# Antibody design against an Enterobacteriaceae toprim domain-containing protein

The antibody Fv covers a hydrophobic patch of strands and neighboring helix on this toprim domain-containing protein, along with an aspartate-rich loop beside it. No experimental measurements are involved: all structures and binding effects are computational predictions.

Target: MHKGVFTDKEGQKTFIPAYDVQGKQWTMQYINEDGTKRFAKNARKEGCFHVVGGLDALKESPVLIVAEGYATAGSITEATNMPTVAAFDSGNLEPVAKALKEAYPDKPIIIAGDDDILSHAK

Starting design: VH: QVQLKESGPGLVAPSQSLSITCTVSGFSLTSYAVNWIRQPPGKGLEWLGMISKKGRTAYNSALKSRLSITKDNSKSQVFLKMNSLQTDDTARYYCARSNVSLFSLLLFHYWGQGTLVTVSA VL: DIQMTQTTSSLSASLGDRVTISCRASHDVYSMLNWYQQKPDGTLKLLIYYAKRLQSGVPSRFSGSGSGTDYSLTISNLEQEDVATYFCQQSWGDTVTFGGGTKLEIK

A model of the two together, with the target as the first chain:
Amino acid sequence: MHKGVFTDKEGQKTFIPAYDVQGKQWTMQYINEDGTKRFAKNARKEGCFHVVGGLDALKESPVLIVAEGYATAGSITEATNMPTVAAFDSGNLEPVAKALKEAYPDKPIIIAGDDDILSHAK
Amino acid sequence: QVQLKESGPGLVAPSQSLSITCTVSGFSLTSYAVNWIRQPPGKGLEWLGMISKKGRTAYNSALKSRLSITKDNSKSQVFLKMNSLQTDDTARYYCARSNVSLFSLLLFHYWGQGTLVTVSA
Amino acid sequence: DIQMTQTTSSLSASLGDRVTISCRASHDVYSMLNWYQQKPDGTLKLLIYYAKRLQSGVPSRFSGSGSGTDYSLTISNLEQEDVATYFCQQSWGDTVTFGGGTKLEIK
């Protein structure tokens, strides 16, 4: 279980808070029982993300790993014990990477997709 | 228990092709990547390539033209083929599992015992 | 390709000693540096991953350190079972490369 992620009392929806680099929550992703995903209406999503492993671990990490989905980010953290940033969708990957590069200019960024043997830091 | 075991020909003549099978148990090839690493006698380790859980491959660039890695998920087998063998391809060949398919993060959690392949006329 | 160098090819130490094995990369590997133990029978085992993280089931007398291009494996309170060859490995570059290995003997 990751910090700030929770399910409702019936276990039907999963809620994943989305933050900026300063840790301010701007929105959250809802995951329904059937796997459909939504964001809170009228809330900023662009450039916001969830860090599996937490923001403090991200600050200490030598590299920044960004995955498109929360599930992929969770799998990477579980397999590596490295914090992983979830951008939530492909359209948000670039805004998230840009925010992270601004906050951590000396850390390389790794973009991870579903089967990413060729993913490499730029 | 996670296990990997290599099975190969032992002795191969120069210019011929090498085929080695890695048989795995205790995990599914649809969940983990498998890598090939070799060690010439008395020398260090050389990574040859990998096949991801979804079947994508990556190869050591120096050897890429001679290598092919494939798998059969239903048989729990990974196959290494190397063409145009030379005597300096004599080595112990290992297969190894990695928990992550992301190339920059590769590490090898479980190893087979290795199989010796001698390339000699 | 990133060259990995272990300048010490073999060393001897006594039971109970502390030993340090060095590994140098030709380019920054951003702590994407792993350590393996190869026993005399050829079996290989992951010890340390991402420079300093101890693999599950590995005794705490093994530790890793370093950053950038310079990394070390330290074995404290040396035991007979530690007779092995130790390899560093990086995964940051365009291909995976290993150091040449350091053979540890106990005398």
């Amino acid at each position: 279980m990751h910090k700030g992620v929770f399910t409702d009392k019936e276990g039907q929806k999963t809620f994943i808070p989305a933050y900026d680099v300063q840790g301010k929550q701007w929105t959250m992703q809802y995951i329904n029982e059937d796997g459909t995903k939504r964001f809170a209406k009228n809330a900023r999503k662009e450039g916001c993300f969830h860090v599996v492993g937490g923001l403090d671990a991200l600050k200490e990490s030598p590299v920044l790993i960004v995955a498109e989905g929360y599930a992929t980010a969770g799998s990477i953290t579980e397999a590596t014990n490295m914090p992983t940033v979830a951008a939530f969708d492909s359209g948000n990957l670039e805004p998230v990477a840009k925010a992270l590069k601004e906050a951590y200019p000396d850390k390389p960024i790794i973009i991870a997709g579903d089967d990413d043997i060729l993913s490499h830091a730029k | 228990q996670v296990q990997l075991k290599e099975s190969g020909p032992g002795l191969v003549a120069p210019s011929q092709s090498l085929s080695i099978t890695c048989t795995v148990s205790g995990f599914s090839l649809t969940s983990y990547a498998v890598n090939w690493i070799r060690q010439p006698p008395g020398k260090g380790l050389e990574w040859l390539g990998m096949i991801s859980k979804k079947g994508r491959t990556a190869y050591n660039s120096a050897l890429k033209s001679r290598l092919s890695i494939t798998k059969d998920n239903s048989k729990s087998q990974v196959f290494l083929k190397m063409n145009s063998l030379q005597t300096d391809d004599t080595a112990r060949y290992y297969c190894a599992r990695s928990n992550v398919s992301l190339f920059s993060l590769l590490l090898f959690h479980y190893w087979g015992q290795g199989t010796l392949v001698t390339v000699s006329a | 390709d990133i060259q990995m160098t272990q300048t010490t090819s073999s060393l001897s130490a006594s039971l109970g000693d502390r030993v340090t094995i060095s590994c140098r990369a030709s380019h920054d590997v951003y702590s994407m540096l792993n350590w393996y133990q190869q026993k005399p029978d050829g079996t290989l085992k992951l010890l340390i991953y991402y420079a300093k993280r101890l693999q599950s089931g590995v005794p705490s007398r093994f530790s890793g350190s370093g950053s950038g291009t310079d990394y070390s494996l330290t074995i404290s309170n040396l035991e007979q079972e530690d007779v092995a060859t130790y390899f560093c490995q990086q995964s940051w570059g365009d291909t995976v490369t290993f150091g040449g290995g350091t053979k540890l003997e106990i005398k």

Antibody residues are marked HC (heavy chain) or LC (light chain), and unmarked residues belong to the target. Numbering is sequential along each chain. Each variant is made from and compared with the parent sequence, meaning the best design so far.

## 1. LC D94N

LC D94N, in CDR-L3, is computed to be favorable and enters the parent sequence. The aspartate only grazes His120, whereas the asparagine hydrogen-bonds to the Ser119 backbone. A neutral amide that can donate a hydrogen bond probably suits this acidic loop better. HC Lys54 also gains a salt bridge with Asp114.

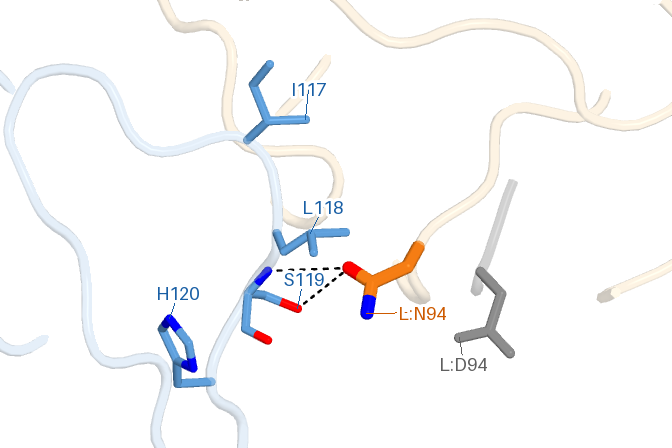
LC D94N near Leu118, Ser119 and His120, with the old side chain gray, the new one orange and target residues blue. Dashes in these pictures mark polar contacts in a single prediction; the text counts only contacts that most of the models share.

## 2. HC S101G, HC L105P and LC Y50F

Together, HC S101G, HC L105P and LC Y50F are far inferior by the score, and no reliable complex is predicted. In the parent, HC Ser101 hydrogen-bonds to the Asp116 backbone, HC Leu105 rests on Ile65 and Thr80, and LC Tyr50 contacts Thr80 and Met82. Introducing both glycine and proline may distort CDR-H3.

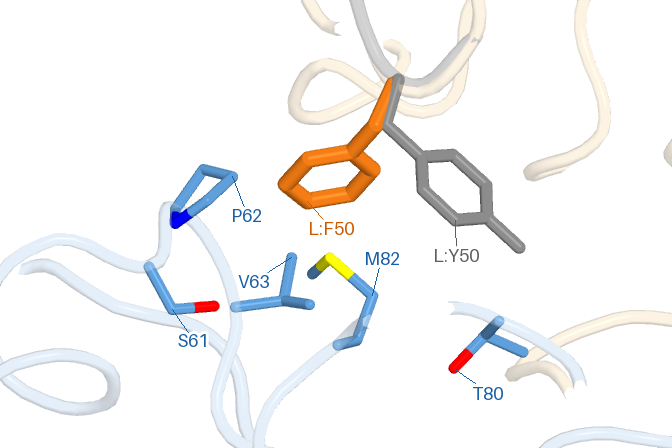
LC Y50F, overlaid on the parent pose, near Val63, Thr80 and Met82.

## 3. HC T57I and HC S104P

HC T57I with HC S104P is superior by the score, and both are carried forward. HC position 57, in CDR-H2, only brushes Ile117 before and after. HC Pro104 keeps the serine's contact with Ile110 and replaces its hydrogen bond to Ser119 with packing. Proline may stiffen CDR-H3 usefully, though neither mutation is tested alone.

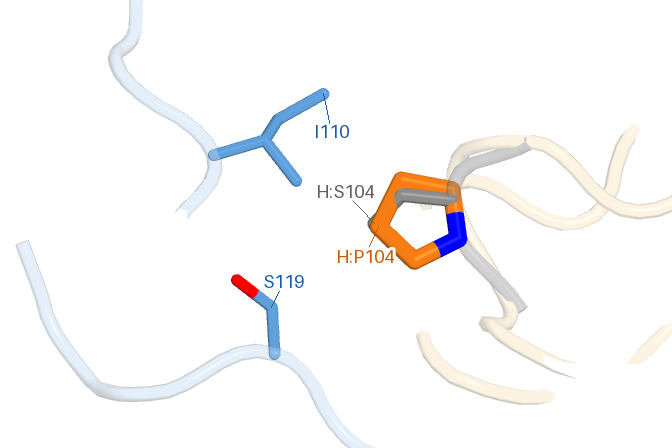
HC S104P beside Ile110 and Ser119.

## 4. HC V100Y, HC L105F and HC L107I

The CDR-H3 mutations HC V100Y, HC L105F and HC L107I are computed to be favorable, and all join the parent sequence. Where valine meets only Thr80, HC Tyr100 adds Ile76, Ala79 and a hydrogen bond to the Gly113 backbone. HC Phe105 extends the leucine's contacts with Ile65 and Thr80 to Val63, Met82 and Ile110. HC position 107 has no consistent contact either way. The larger rings plausibly fill the hydrophobic patch more completely.

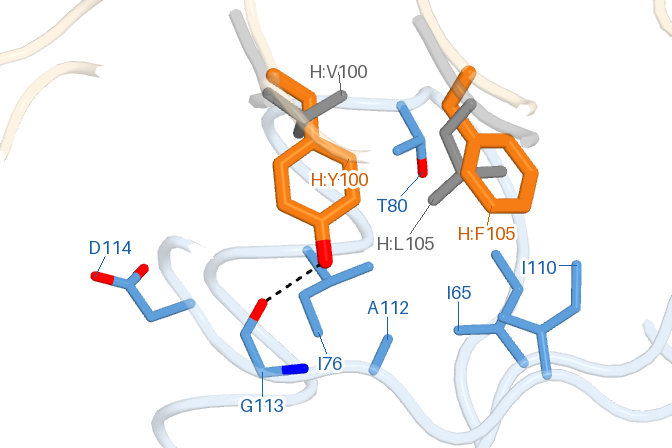
HC V100Y and HC L105F among Ile65, Ile76, Thr80, Ile110 and Gly113.

## 5. LC Y30T, LC Y50F and LC N94Y

Combining LC Y30T, LC Y50F and LC N94Y gives a variant that is inferior by the score. In CDR-L1, LC Thr30 keeps Pro108 and adds Pro62 and Val63. However, LC Phe50 lacks the hydroxyl to bond with the Thr80 backbone, and LC Tyr94 bonds to Ser119 without the former backbone link. Several CDR-H3 contacts also disappear, so the losses may outweigh the added packing.

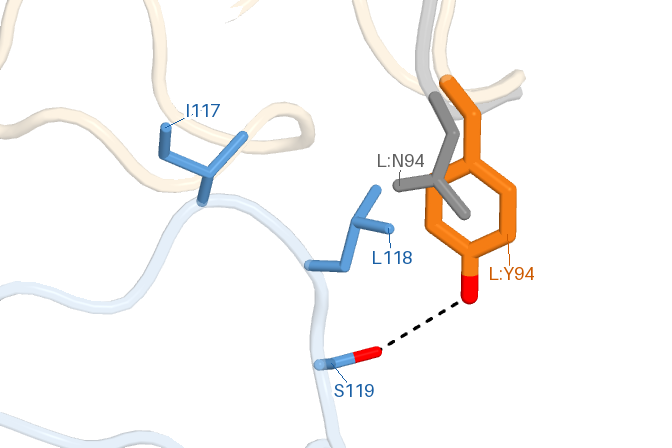
LC N94Y beside Ile117, Leu118 and Ser119.

## 6. LC Y30M and LC W92L

LC Y30M plus LC W92L is computed to be strongly unfavorable, leaving the binding orientation uncertain. The parent's LC Tyr30 lies against Pro108, while LC Trp92 spans Val63, Pro108, Ile110 and Ala121. Both replacements are hydrophobic, but they may be too small to cover the same surface.

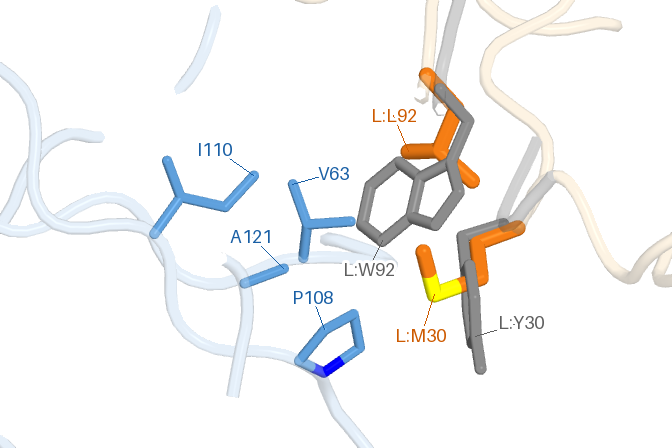
LC W92L and LC Y30M, overlaid on the parent pose, near Val63, Pro108, Ile110 and Ala121.

## 7. HC L102R, HC F105D and LC R53H

With HC L102R, HC F105D and LC R53H, the design is far inferior by the score and has no dependable pose. In the parent, HC Leu102 nestles against Ala112 and the stretch from Asp116 to Ser119, HC Phe105 covers the hydrophobic patch, and LC Arg53 bonds to the Asn81 backbone. Burying charges at two nonpolar positions is a likely cause.

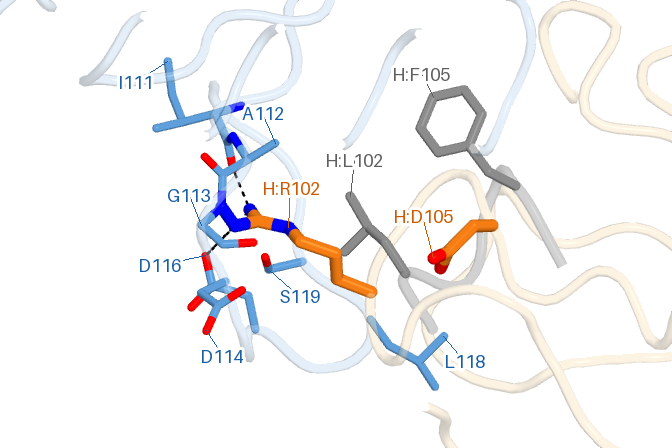
HC L102R and HC F105D with Ala112, Asp114, Asp116, Leu118 and Ser119.

## 8. HC Y100P, HC F105L and LC Y30K

HC Y100P, HC F105L and LC Y30K are jointly computed to be very unfavorable. HC Pro100 loses Ala79 and the Gly113 hydrogen bond, HC Leu105 holds only Ile65 and Ile110, and LC Lys30 still meets Pro108. CDR-H2 also loses salt bridges to Asp114 and Asp116, suggesting that the disturbance spreads beyond the mutated sites.

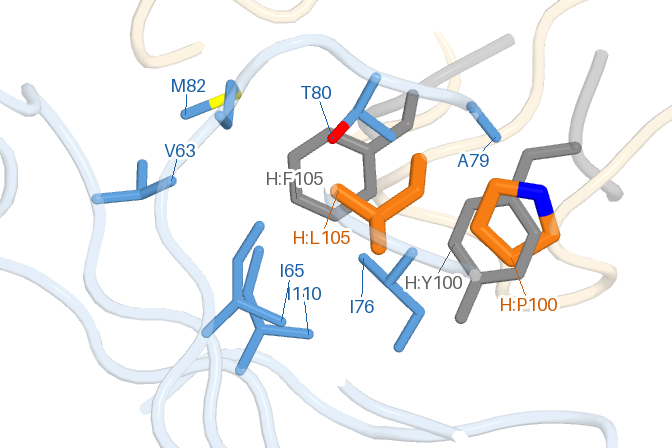
HC F105L and HC Y100P facing Val63, Ile65, Ile76, Thr80 and Ile110.

## 9. HC Y100H

On its own, HC Y100H is inferior by the score. Histidine retains Ala79 and Thr80 but misses Ile76 and the Gly113 backbone, and the HC Lys54 salt bridge to Asp114 is lost. The shorter ring apparently cannot match tyrosine's reach.

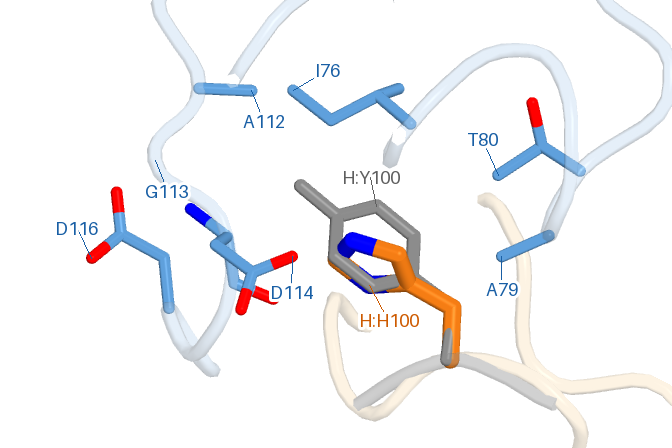
HC Y100H near Ile76, Ala79, Thr80 and Gly113.

## 10. HC N99D, HC Y100H and HC P104G

The combination of HC N99D, HC Y100H and HC P104G is computed to be highly unfavorable, with no trustworthy placement on the target. The histidine alone still allows a pose, so the other mutations probably contribute. Aspartate adds charge where HC Asn99 meets Ala79, and glycine removes the ring that lies on Ile110 and Ser119.

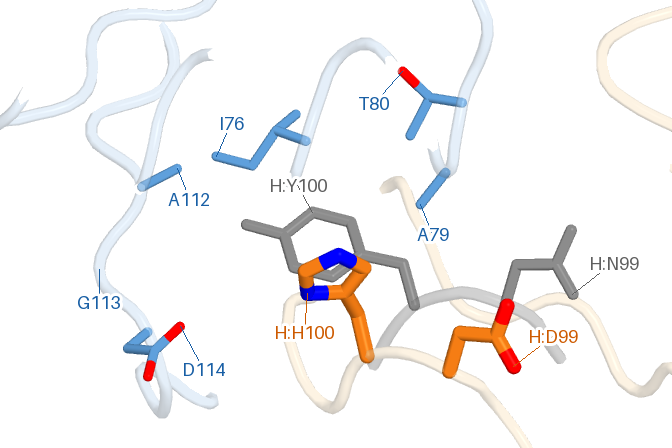
HC Y100H and HC N99D near Ile76, Ala79, Thr80 and Asp114.

## 11. LC W92Y

LC W92Y is markedly inferior by the score. Tyrosine keeps Pro108 and picks up His120 but gives up Val63, Ile110 and Ala121. Other LC residues gain contacts, while HC Tyr100 loses its Gly113 bond. The site seems to need the breadth of tryptophan's double ring.

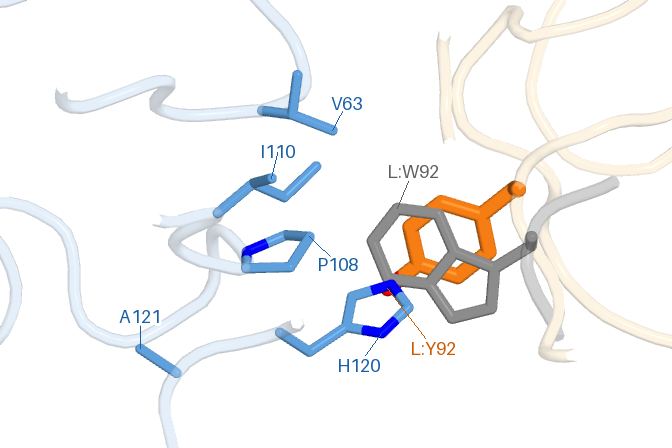
LC W92Y among Val63, Pro108, Ile110, His120 and Ala121.

## 12. HC P104Y and LC S31G

Pairing HC P104Y with LC S31G is computed to be strongly unfavorable. HC Tyr104 keeps Ile110 but exchanges Ser119 for Leu118, and LC Gly31 loses the serine's contact with Pro62. CDR-H2 salt bridges to Asp114 and Asp116 also break, perhaps because the bulky tyrosine displaces the target loop.

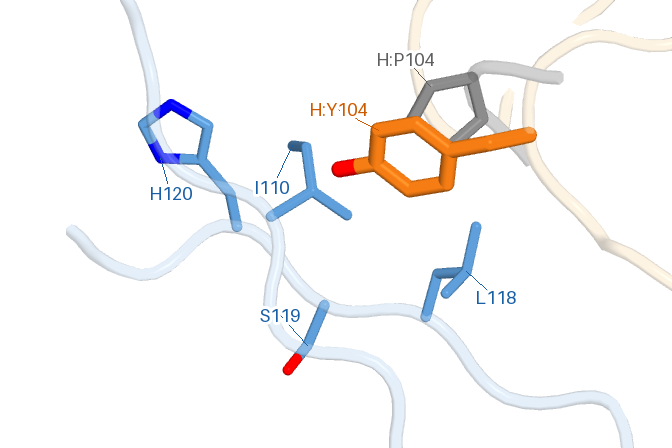
HC P104Y beside Ile110, Leu118 and Ser119.

## 13. HC K54N, HC F105M and LC Y50N

HC K54N, HC F105M and LC Y50N make the design far inferior by the score, and the antibody shifts on the target. HC Asn54 cannot form the Asp114 salt bridge. HC Met105 reaches Leu118 but leaves Val63, Thr80 and Met82, while LC Asn50 keeps the Thr80 backbone bond without packing there. Lost charge and lost aromatic surface may both matter.

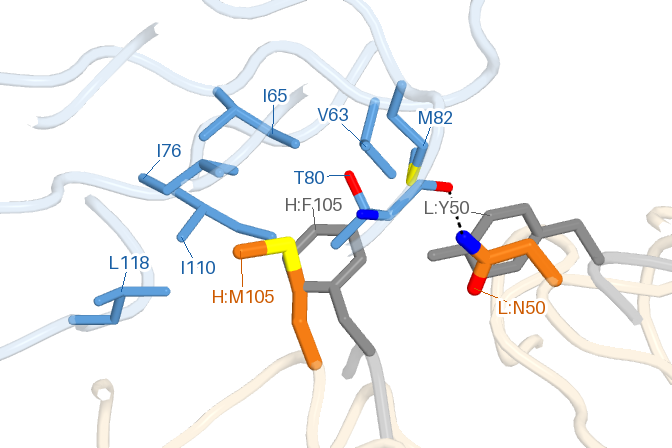
HC F105M and LC Y50N near Val63, Ile65, Thr80, Met82 and Ile110.

## 14. HC Y100D

The single mutation HC Y100D is computed to be severely unfavorable, and no credible binding mode emerges. It removes the side chain that covers Ile76, Ala79 and Thr80 and bonds to Gly113. A short carboxylate probably fits poorly between a largely nonpolar helix face and an acidic loop.

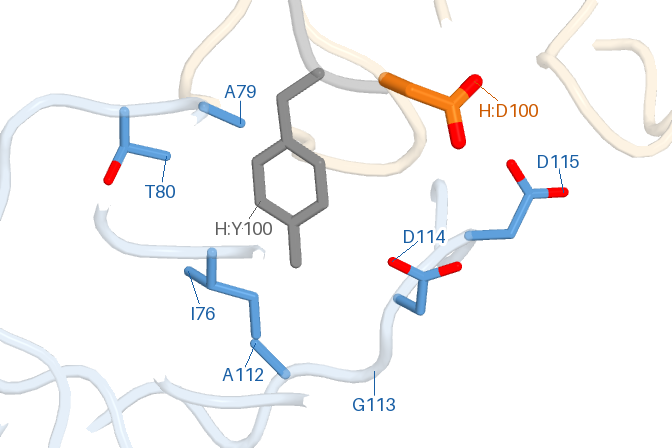
HC Y100D, overlaid on the parent pose, near Ile76, Ala79, Thr80, Gly113 and Asp114.

## 15. LC N94D

Restoring aspartate with LC N94D is inferior by the score. Contact with Leu118 remains, but the packing and backbone hydrogen bond at Ser119 vanish, and LC Trp92 loses Ala121. This agrees with variant 1 in favoring the amide.

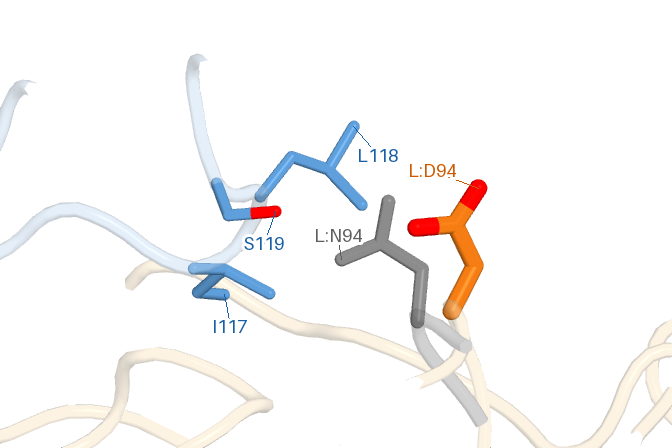
LC N94D beside Ile117, Leu118 and Ser119.

## 16. HC G55R and HC S101V

HC G55R together with HC S101V is computed to be unfavorable. HC Gly55 lightly touches Asp115, yet the arginine finds no steady partner despite the nearby acids. HC Val101 packs against Asp115 and Ile117 but lacks the serine's hydrogen bond to the Asp116 backbone, which may be the greater cost.

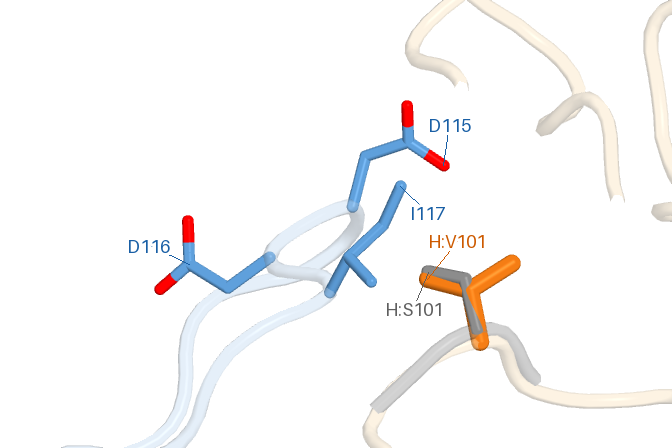
HC S101V beside Asp115, Asp116 and Ile117.

## The final design

Variant 4 is the best overall, carrying HC T57I, V100Y, S104P, L105F and L107I, plus LC D94N. It is far superior to the start by the score, and its interface is predicted with confidence.

Final design: VH: QVQLKESGPGLVAPSQSLSITCTVSGFSLTSYAVNWIRQPPGKGLEWLGMISKKGRIAYNSALKSRLSITKDNSKSQVFLKMNSLQTDDTARYYCARSNYSLFPFLIFHYWGQGTLVTVSA VL: DIQMTQTTSSLSASLGDRVTISCRASHDVYSMLNWYQQKPDGTLKLLIYYAKRLQSGVPSRFSGSGSGTDYSLTISNLEQEDVATYFCQQSWGNTVTFGGGTKLEIK

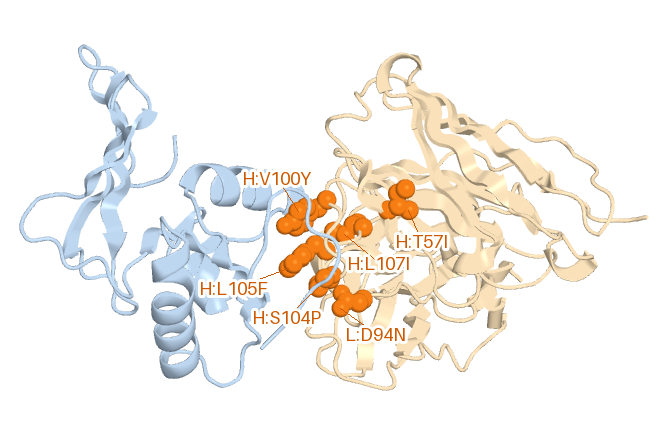
The whole final complex, with the target pale blue, the antibody pale orange and side chains that differ from the start as orange spheres.

## What this target wants

The predictions favor large aromatics on the hydrophobic patch. Single mutations give the clearest support for LC Trp92, over Val63, Pro108 and Ile110, and for HC Tyr100, which links the helix to the Gly113 backbone. Combined mutations also point to HC Phe105 over Ile65 and Met82, nonpolar HC Leu102 and compact HC Pro104.

Around that core, the models favor hydrogen bonds to the target backbone, from LC Asn94 to Ser119, HC Ser101 to Asp116 and LC Tyr50 to Thr80. HC Lys53, HC Lys54 and HC Arg56 supply positive charge for Asp114 and Asp116.

The predictions argue against smaller side chains at the aromatic anchors and against aspartate at HC position 100 or LC position 94. Less certainly, they disfavor charge at HC positions 102 and 105 and new glycines in CDR-H3.